Nanobody swaps against a DapH/DapD/GlmU-related protein

The target is a DapH/DapD/GlmU-related protein from Dialister, and the sequence used may be a single domain of it.

Target: MKKDIFTRLRNGEAIDMQTDEDYKGTAWNEVERTMNLCWKANSVPPFDPIVRQSLDELFQGILSASSTILPPFQLDFACQMEIGEGCFINHGLTVNHDFENTWIIKCKPVRIKKKAWIGAKAIIMPGVTIGEGAVIGSGAIVTKDVPDHTIAVGNPARVIKKVG

Starting nanobody: QVQLAESGGGLVQPGGSLRLSCSASGGIFDFIPFGWYRQAPGKQRELVASISGRYGIKTNYADSVKGRFTISRDNVEKRVYLEMNNLKPEDTAVYYCNALYRGESYWGQGTQVTVSS

Computed backbone of the complex, before any changes:
Amino acid sequence: MKKDIFTRLRNGEAIDMQTDEDYKGTAWNEVERTMNLCWKANSVPPFDPIVRQSLDELFQGILSASSTILPPFQLDFACQMEIGEGCFINHGLTVNHDFENTWIIKCKPVRIKKKAWIGAKAIIMPGVTIGEGAVIGSGAIVTKDVPDHTIAVGNPARVIKKVG
Amino acid sequence: QVQLAESGGGLVQPGGSLRLSCSASGGIFDFIPFGWYRQAPGKQRELVASISGRYGIKTNYADSVKGRFTISRDNVEKRVYLEMNNLKPEDTAVYYCNALYRGESYWGQGTQVTVSS
């Protein structure tokens, strides 16, 4: 019996996007769902109620009311993201869940722990955990985990100090 | 923790119609995208149609069923439907309802559709 495609993706199994029928159907439906909801949120004024309604559907009811995500945002695989309570995420967030090669995908979940503060136009690479209370500078390309209560900036992002 | 049950399958002549129904319980129904898949003997399961949640309303269809099949959802009764018209022998398969919820894929037990004289 073949394991569920989302379990295979969470486990980091290498999946051929062109030949795996569960990826092409079921997983691709999640990619399309994610991108369509981002488009919906990004196509209205940034404080229109549609933005939060789209985020609530995107994260299927688990996004805390205390967390703010300002549009526009570009996500590809929301079901593999975790966002803690009390986060502030400025406009322009981009999250990718794989970019290792052309047609063989290996998914790496992304976690943004509670009270994280993410500056504008940050890019979060696959498998990254942003620590509790961490601060990501605007425009940062985050390629590695950022420890709790630290500030990371730049491309690639480097920890430059502890939060105060 | 999403539970799915299909119904409405049966034997039908070519050119006929059937309406499949999928009941869903568990989860937040309005936020769940659903799909209908089918599997003929000796073949891999393939996507037939999909429908997004409440706010991202979109439907998709396999080329082989466009214009003949319609997917829909009833958010009050928590059901998903597949209206199948102008059925062909090639549509013969077990049809499965699928739900995507909080990083998991959920499947019903399937309902048989047979298109034959």
């Amino acid at each position: 019996m073949k394991k569920d495609i989302f379990t295979r993706l969470r486990n980091g199994e290498a999946i051929d996007m062109q030949t795996d029928e569960d990826y092409k159907g079921t997983a691709w439906n999640e990619v399309e769902r994610t991108m369509n909801l981002c488009w919906k949120a990004n196509s209205v004024p940034p404080f229109d109620p549609i933005v939060r309604q789209s985020l609530d559907e995107l994260f299927q009811g688990i996004l805390s009311a205390s967390s703010t995500i300002l549009p526009p945002f570009q996500l590809d695989f929301a079901c593999q993201m975790e966002i803690g309570e009390g986060c502030f995420i400025n406009h322009g967030l981009t999250v990718n869940h794989d970019f290792e090669n052309t047609w063989i995908i290996k998914c790496k979940p992304v976690r943004i722990k509670k009270k994280a503060w993410i500056g504008a136009k940050a890019i979060i690479m696959p498998g990254v955990t942003i620590g509790e209370g961490a601060v990501i500078g605007s425009g940062a390309i985050v390629t590695k985990d950022v420890p709790d209560h630290t500030i990371a900036v730049g491309n690639p992002a480097r920890v430059i100090k502890k939060v105060g | 923790q999403v539970q799915l049950a299909e119904s409405g399958g049966g034997l039908v002549q070519p050119g006929g119609s059937l309406r499949l129904s999928c009941s869903a319980s568990g989860g937040i129904f309005d936020f769940i995208p659903f799909g209908w898949y089918r599997q003929a003997p000796g073949k891999q399961r393939e996507l037939v149609a999909s429908i997004s949640g409440r706010y991202g309303i979109k439907t998709n269809y396999a080329d082989s069923v466009k214009g003949r099949f319609t997917i829909s959802r009833d958010n009050v009764e928590k059901r998903v439907y597949l209206e199948m018209n102008n059925l062909k022998p090639e549509d013969t398969a077990v049809y499965y309802c699928n739900a995507l919820y909080r990083g998991e894929s959920y499947w019903g037990q399937g309902t048989q559709v047979t298109v034959s004289s």

Residues are numbered sequentially along each chain, not by an antibody scheme. Every structure and binding outcome here is a prediction, with no affinity measurements behind it.

The starting binder lies across a largely helical surface. In CDR1, F31 rests against target D56, E57, Q60 and G61, and P33 against target R33. CDR2 directs backbone hydrogen bonds at target E57, while its K58 forms a salt bridge with target E32. CDR3 reaches target F6, R10 and Q60. The framework joins in, with Y37 on target T26 and R45 paired with target D22.

Each variant is made from, and compared with, the best design so far, called the reference. The starting design is the first reference.

Q: What does E104G in CDR3 do?

A: It is predicted to be strongly deleterious. Binder E104 forms a salt bridge with target R10, although it also lies near the like-charged target D4. With glycine, no reliable pose emerges. The salt bridge probably outweighs the repulsion, and glycine may also loosen the loop.

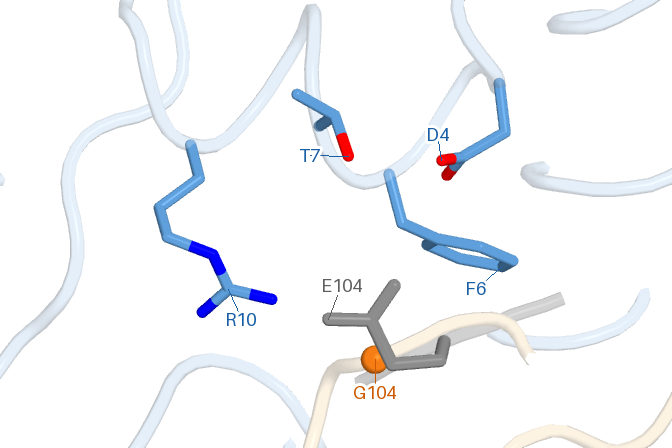
E104G near target D4, F6, T7 and R10, with the old side chain in gray, the new in orange and target residues in blue. In every panel, a dashed line is a polar contact in that particular model; the text follows the consensus of the predictions, so the two can differ.

Q: How does Y55N in CDR2 fare?

A: Predicted binding is much weaker. The tyrosine lies against target Q53 and E57, and its backbone hydrogen-bonds to E57. The variant cannot be placed with confidence. Asparagine keeps the backbone groups, so the missing aromatic surface is a plausible cause.

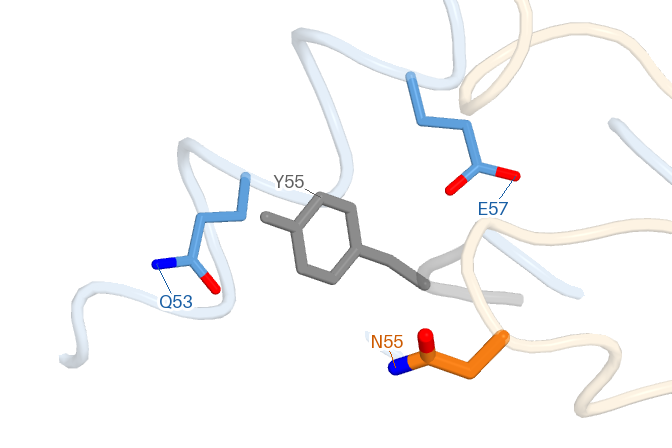
Y55N, overlaid on the reference pose, with target Q53 and E57.

Q: What about R102V in CDR3?

A: This is predicted to be harmful. Valine keeps the backbone hydrogen bond to target Q60 and the packing against target I62. It cannot supply arginine's side-chain hydrogen bond to the Q60 backbone, which may account for the decline.

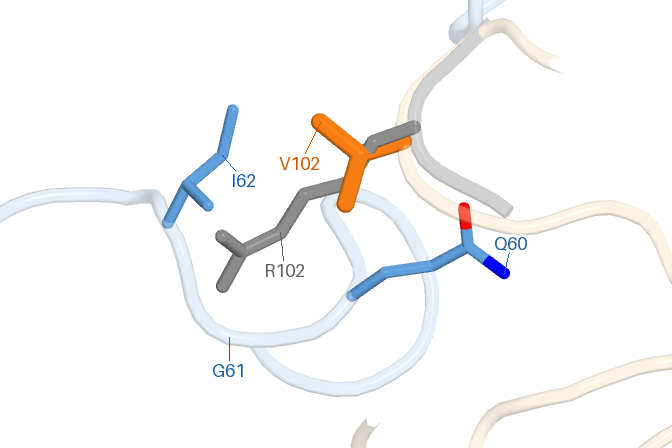
R102V beside target Q60, G61 and I62.

Q: What follows from G53A in CDR2?

A: The swap is predicted to be damaging. The glycine backbone hydrogen-bonds to target E57, whereas alanine only grazes target R33 in a shifted pose. Binder S50 and N60 gain hydrogen bonds, but P33 leaves target R33 and Y37 loses its hydrogen bonds to target T26. Even a methyl group seems awkward here.

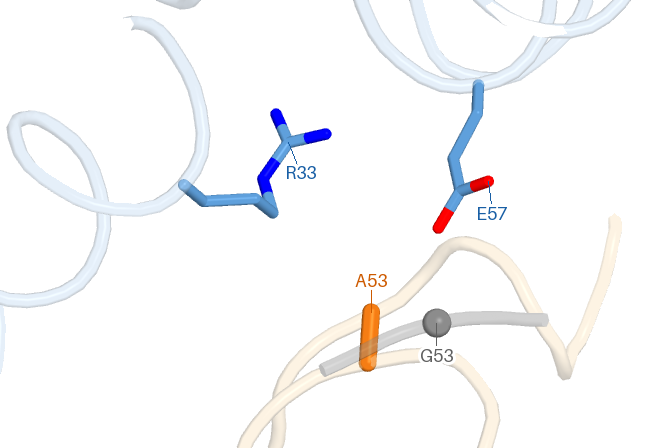
G53A with target R33 and E57.

Q: And R54K, next along the loop?

A: Predicted binding is far weaker, and the complex has no dependable pose. Binder R54 hydrogen-bonds to target E57 through its backbone. Lysine retains both that backbone and the positive charge, so the contacts do not explain the result.

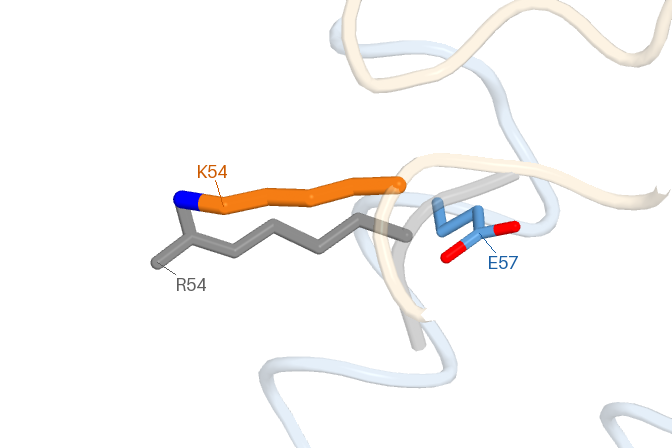
R54K, overlaid on the reference pose, near target E57.

Q: How does S50N in CDR2 turn out?

A: It is predicted to be very harmful. Serine only brushes target N29, and with asparagine the binder's placement becomes uncertain. There is little contact to lose, which suggests that the larger side chain lacks room.

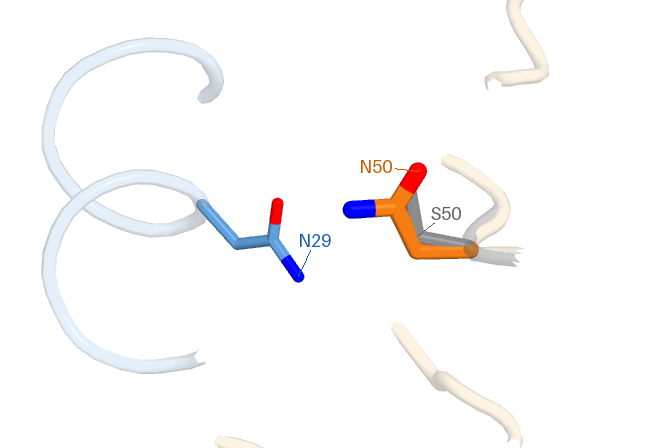
S50N, overlaid on the reference pose, near target N29.

Q: What happens with G103T in CDR3?

A: The swap is predicted to be severely damaging. Binder G103 hydrogen-bonds through its backbone to target R10, and the threonine variant yields no trustworthy pose. A branched side chain may crowd the site or resist the backbone shape that glycine adopts.

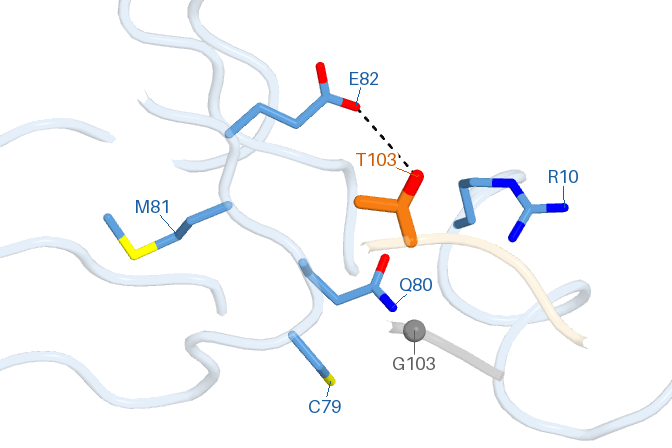
G103T among target R10, C79, Q80, M81 and E82.

Q: What does G103S do at the same position?

A: It is predicted to be deleterious, though less so than threonine. Serine keeps the bond to target R10 and adds one to the backbone of target C79. Elsewhere, binder K58 gains packing on target E32 and Q44 loses it on target E21. The added bond apparently fails to repay the cost of replacing glycine.

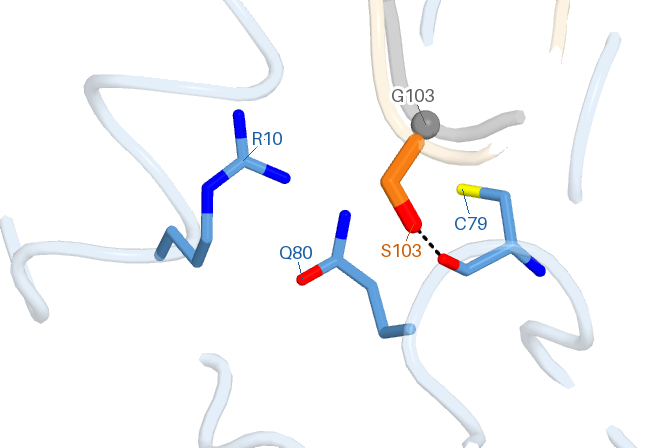
G103S with target R10, C79 and Q80.

Q: What comes of S50L in CDR2?

A: Predicted binding is much weaker. The light touch of serine on target N29 gives way to a complex with no reliable pose. Polar asparagine and nonpolar leucine both do badly here, pointing to size as the likely problem.

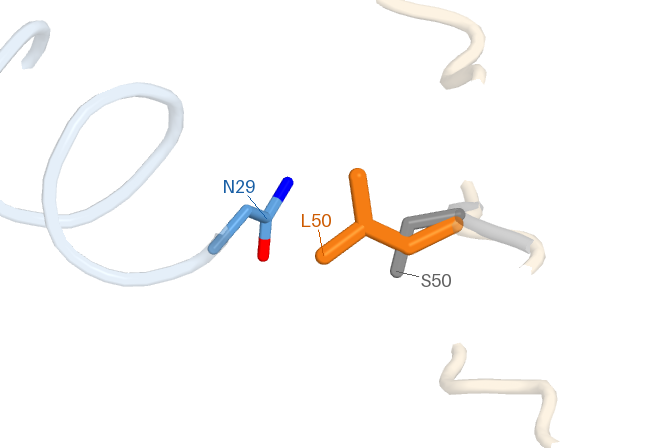
S50L, overlaid on the reference pose, near target N29.

Q: How do K58P in CDR2 and S105K in CDR3 fare together?

A: The pair is predicted to be strongly deleterious, and its pose is uncertain. Proline cannot make lysine's salt bridge with target E32 and restricts the backbone. The new lysine puts a long, charged chain where serine rests on target F6. Either could be responsible.

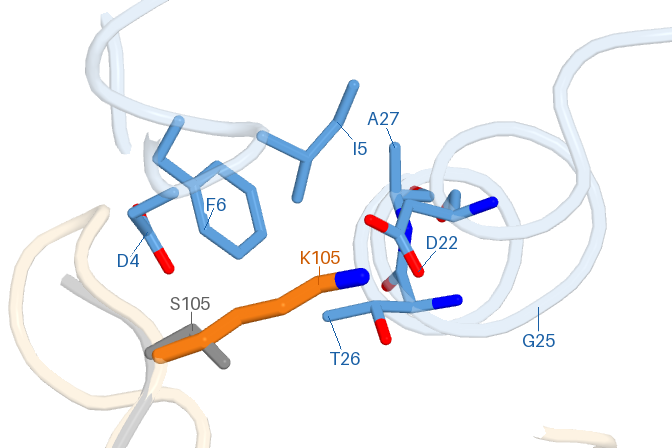
S105K, overlaid on the reference pose, with nearby target residues including D4, F6 and T26.

Q: What about R102S with S105W, both in CDR3?

A: Together they are predicted to be very damaging, with no dependable placement. Serine lacks arginine's reach toward target Q60 and I62, while tryptophan brings a large ring to the spot beside target F6. Their effects cannot be separated.

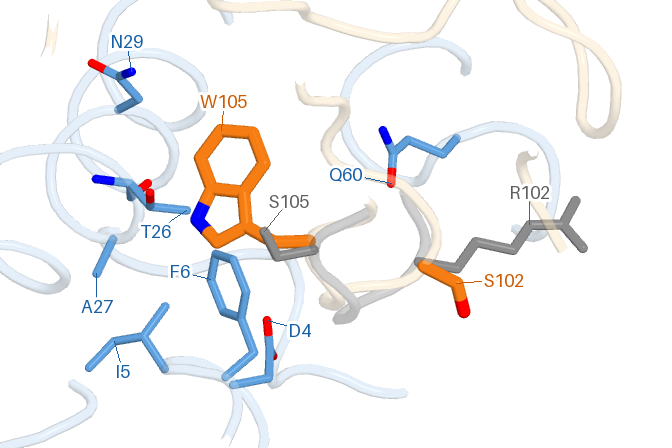
R102S and S105W, overlaid on the reference pose, near target D4, F6, T26 and Q60.

Q: What does K58W in CDR2 do?

A: It is predicted to be beneficial, and this variant becomes the reference. The salt bridge with target E32 is replaced by packing against target E32, R33 and N36. A broad ring can cover the carbon stretches of such polar side chains, which is probably worth more here than the charge pair. Binder P33 also reaches target Q60, and L47 and S50 engage target N29. In exchange, F31 loses its contact with target E57 and its backbone bond to Q60, and Y37 its bond to the target T26 backbone.

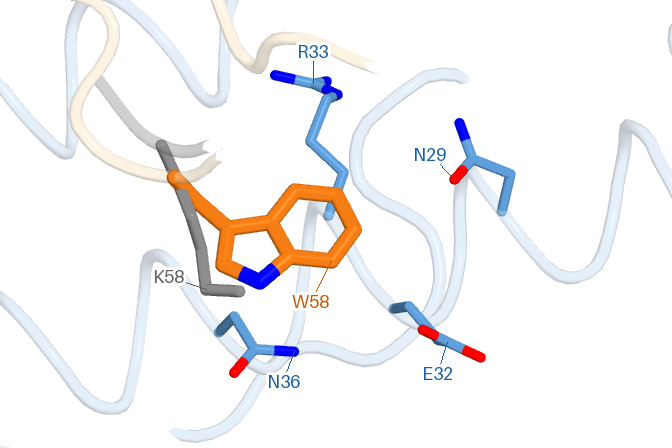
K58W beside target N29, E32, R33 and N36, with the earlier binder overlaid on the new pose.

Q: With W58 carried forward, how does G53D in CDR2 fare?

A: Predicted binding is far weaker. Glycine now only skims target E57, and the aspartate variant has no reliable pose. As with alanine, adding a side chain may disturb the turn, and this one also brings negative charge toward a glutamate.

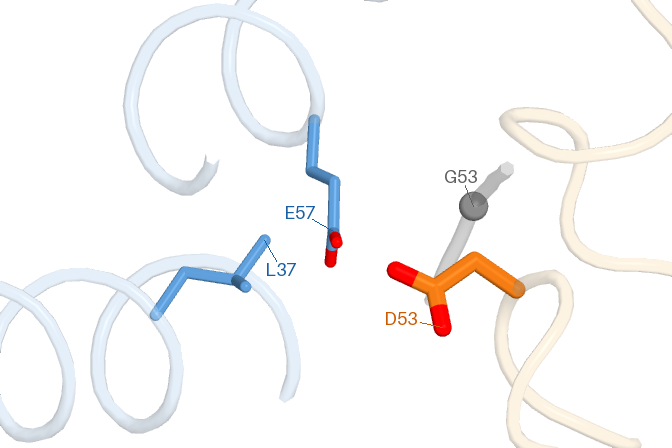
G53D near target L37 and E57.

Q: What is the effect of G56P in CDR2?

A: It is predicted to be highly harmful. The glycine backbone hydrogen-bonds to target E57, but proline has no amide hydrogen to donate and just grazes target K40. The binder shifts, restoring some F31 and Y37 contacts while P33, Q44 and L47 lose packing. The lost bond and stiffer turn are likely causes.

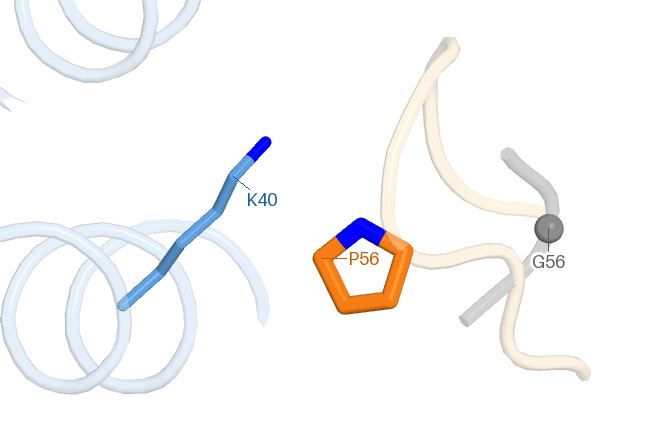
G56P near target K40, with the earlier binder overlaid on the new pose.

Q: How do W58Y in CDR2 and S105W in CDR3 work out?

A: The combination is predicted to be strongly damaging. Tyrosine still covers target R33 and N36, but not E32. W105 lies against target F6 and T26, without the backbone bond to target D4 that serine makes in the reference. Binder F31 and G53 regain contacts, while P33, L47 and S52 lose some. Neither swap can be blamed alone.

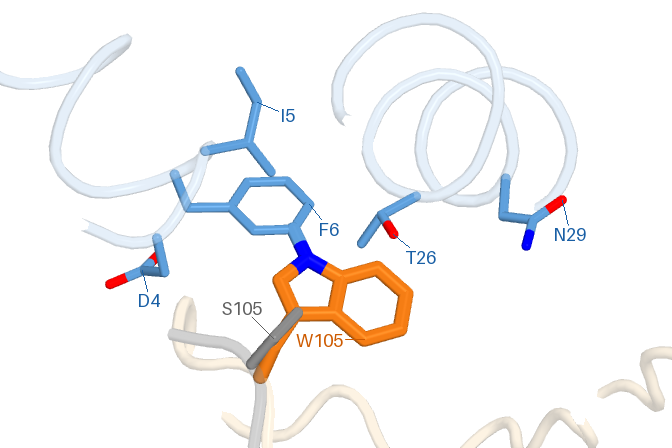
S105W among target D4, I5, F6, T26 and N29.

Q: What about G53P with I57L, both in CDR2?

A: Predicted binding is much weaker, with no trustworthy pose. Proline constrains position 53, next to target E57, and leucine changes the branching of a side chain nestled among target L37, K40, Q53, S54 and E57. Earlier results make proline a suspect, but leucine may contribute.

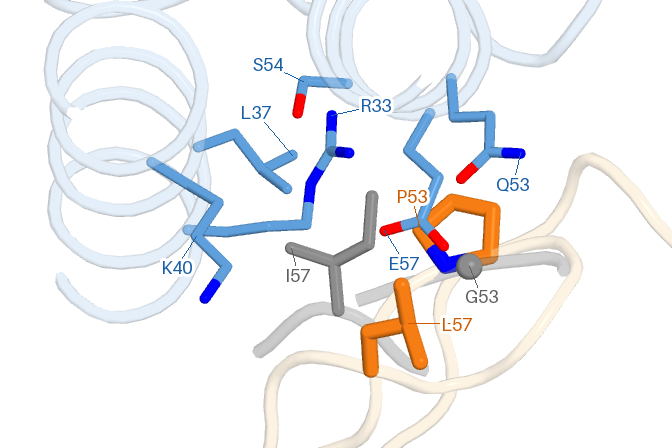
G53P and I57L, overlaid on the reference pose, with target R33, L37, K40, Q53, S54 and E57.

Q: What do F31R and P33I in CDR1 do together?

A: They are predicted to be advantageous, and both enter the reference. Phenylalanine lay against target D56, Q60 and G61, whereas arginine lies along Q60 and I62 and makes a backbone hydrogen bond to Q60. Isoleucine keeps proline's contacts with target R33 and Q60. Binder G53 also bonds to target E57 again, Y55 reaches target D56, and N60 bonds to target N29. The pair may seat the neighboring CDR2 better, though neither swap is tested alone.

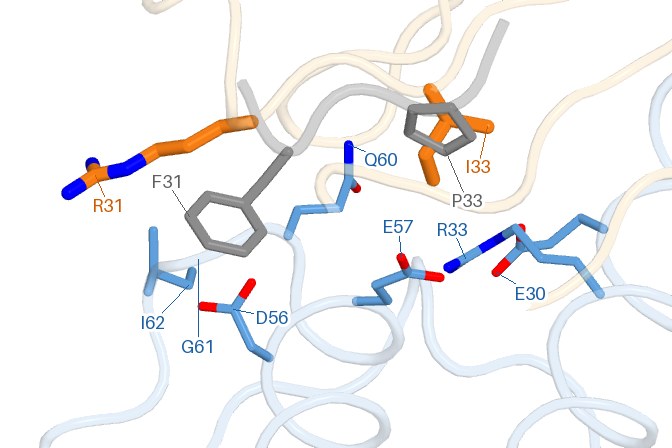
F31R and P33I with nearby target residues including R33, D56, Q60 and I62.

Q: What does I57Q in CDR2 do?

A: It is predicted to be severely deleterious. Isoleucine fits among target L37, K40, Q53, S54 and E57, with a backbone bond to E57. The glutamine variant cannot be placed reliably. A flexible, polar chain probably suits this niche less well than a compact, nonpolar one.

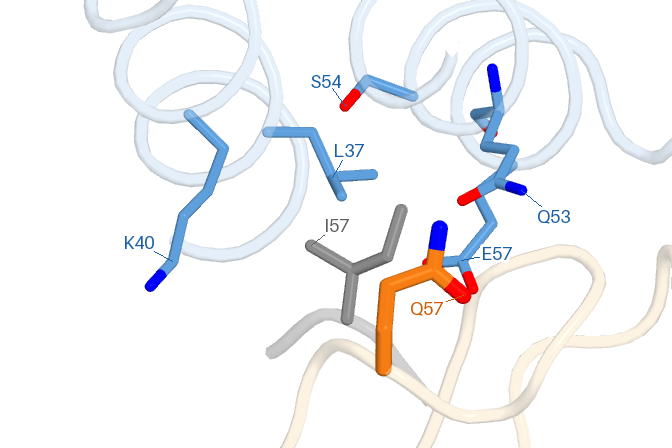
I57Q, overlaid on the reference pose, among target L37, K40, Q53, S54 and E57.

The best design overall carries F31R, P33I and K58W. Its predicted binding is far stronger than that of the starting design, and its interface is modelled with confidence.

Final nanobody: QVQLAESGGGLVQPGGSLRLSCSASGGIFDRIIFGWYRQAPGKQRELVASISGRYGIWTNYADSVKGRFTISRDNVEKRVYLEMNNLKPEDTAVYYCNALYRGESYWGQGTQVTVSS

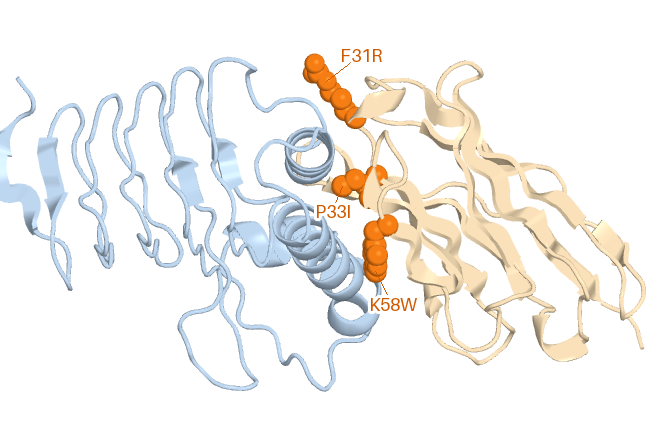
The whole final complex, with the target in pale blue, the binder in pale orange and side chains that differ from the start as orange spheres.

The predictions favor a CDR2 that presents its backbone to target E57, with glycine at binder positions 53 and 56. Around that turn, they favor arginine at 54, now paired with target D56, an aromatic ring at 55 and isoleucine at 57 against target L37. Tryptophan at 58 covers target E32, R33 and N36, and a small serine at 50 hydrogen-bonds to target N29. Binder R31 and I33 are favored as a pair around target Q60. In CDR3, G103 and an acidic residue at 104 hold target R10, L100 and S105 rest on target F6, and arginine is preferred to valine at 102.

The predictions argue against replacing those CDR2 and CDR3 glycines, enlarging position 50, putting a polar amide at 55 or 57, or removing the charge at 104. Bulk at 105 also looks risky, although it is only tried alongside other swaps.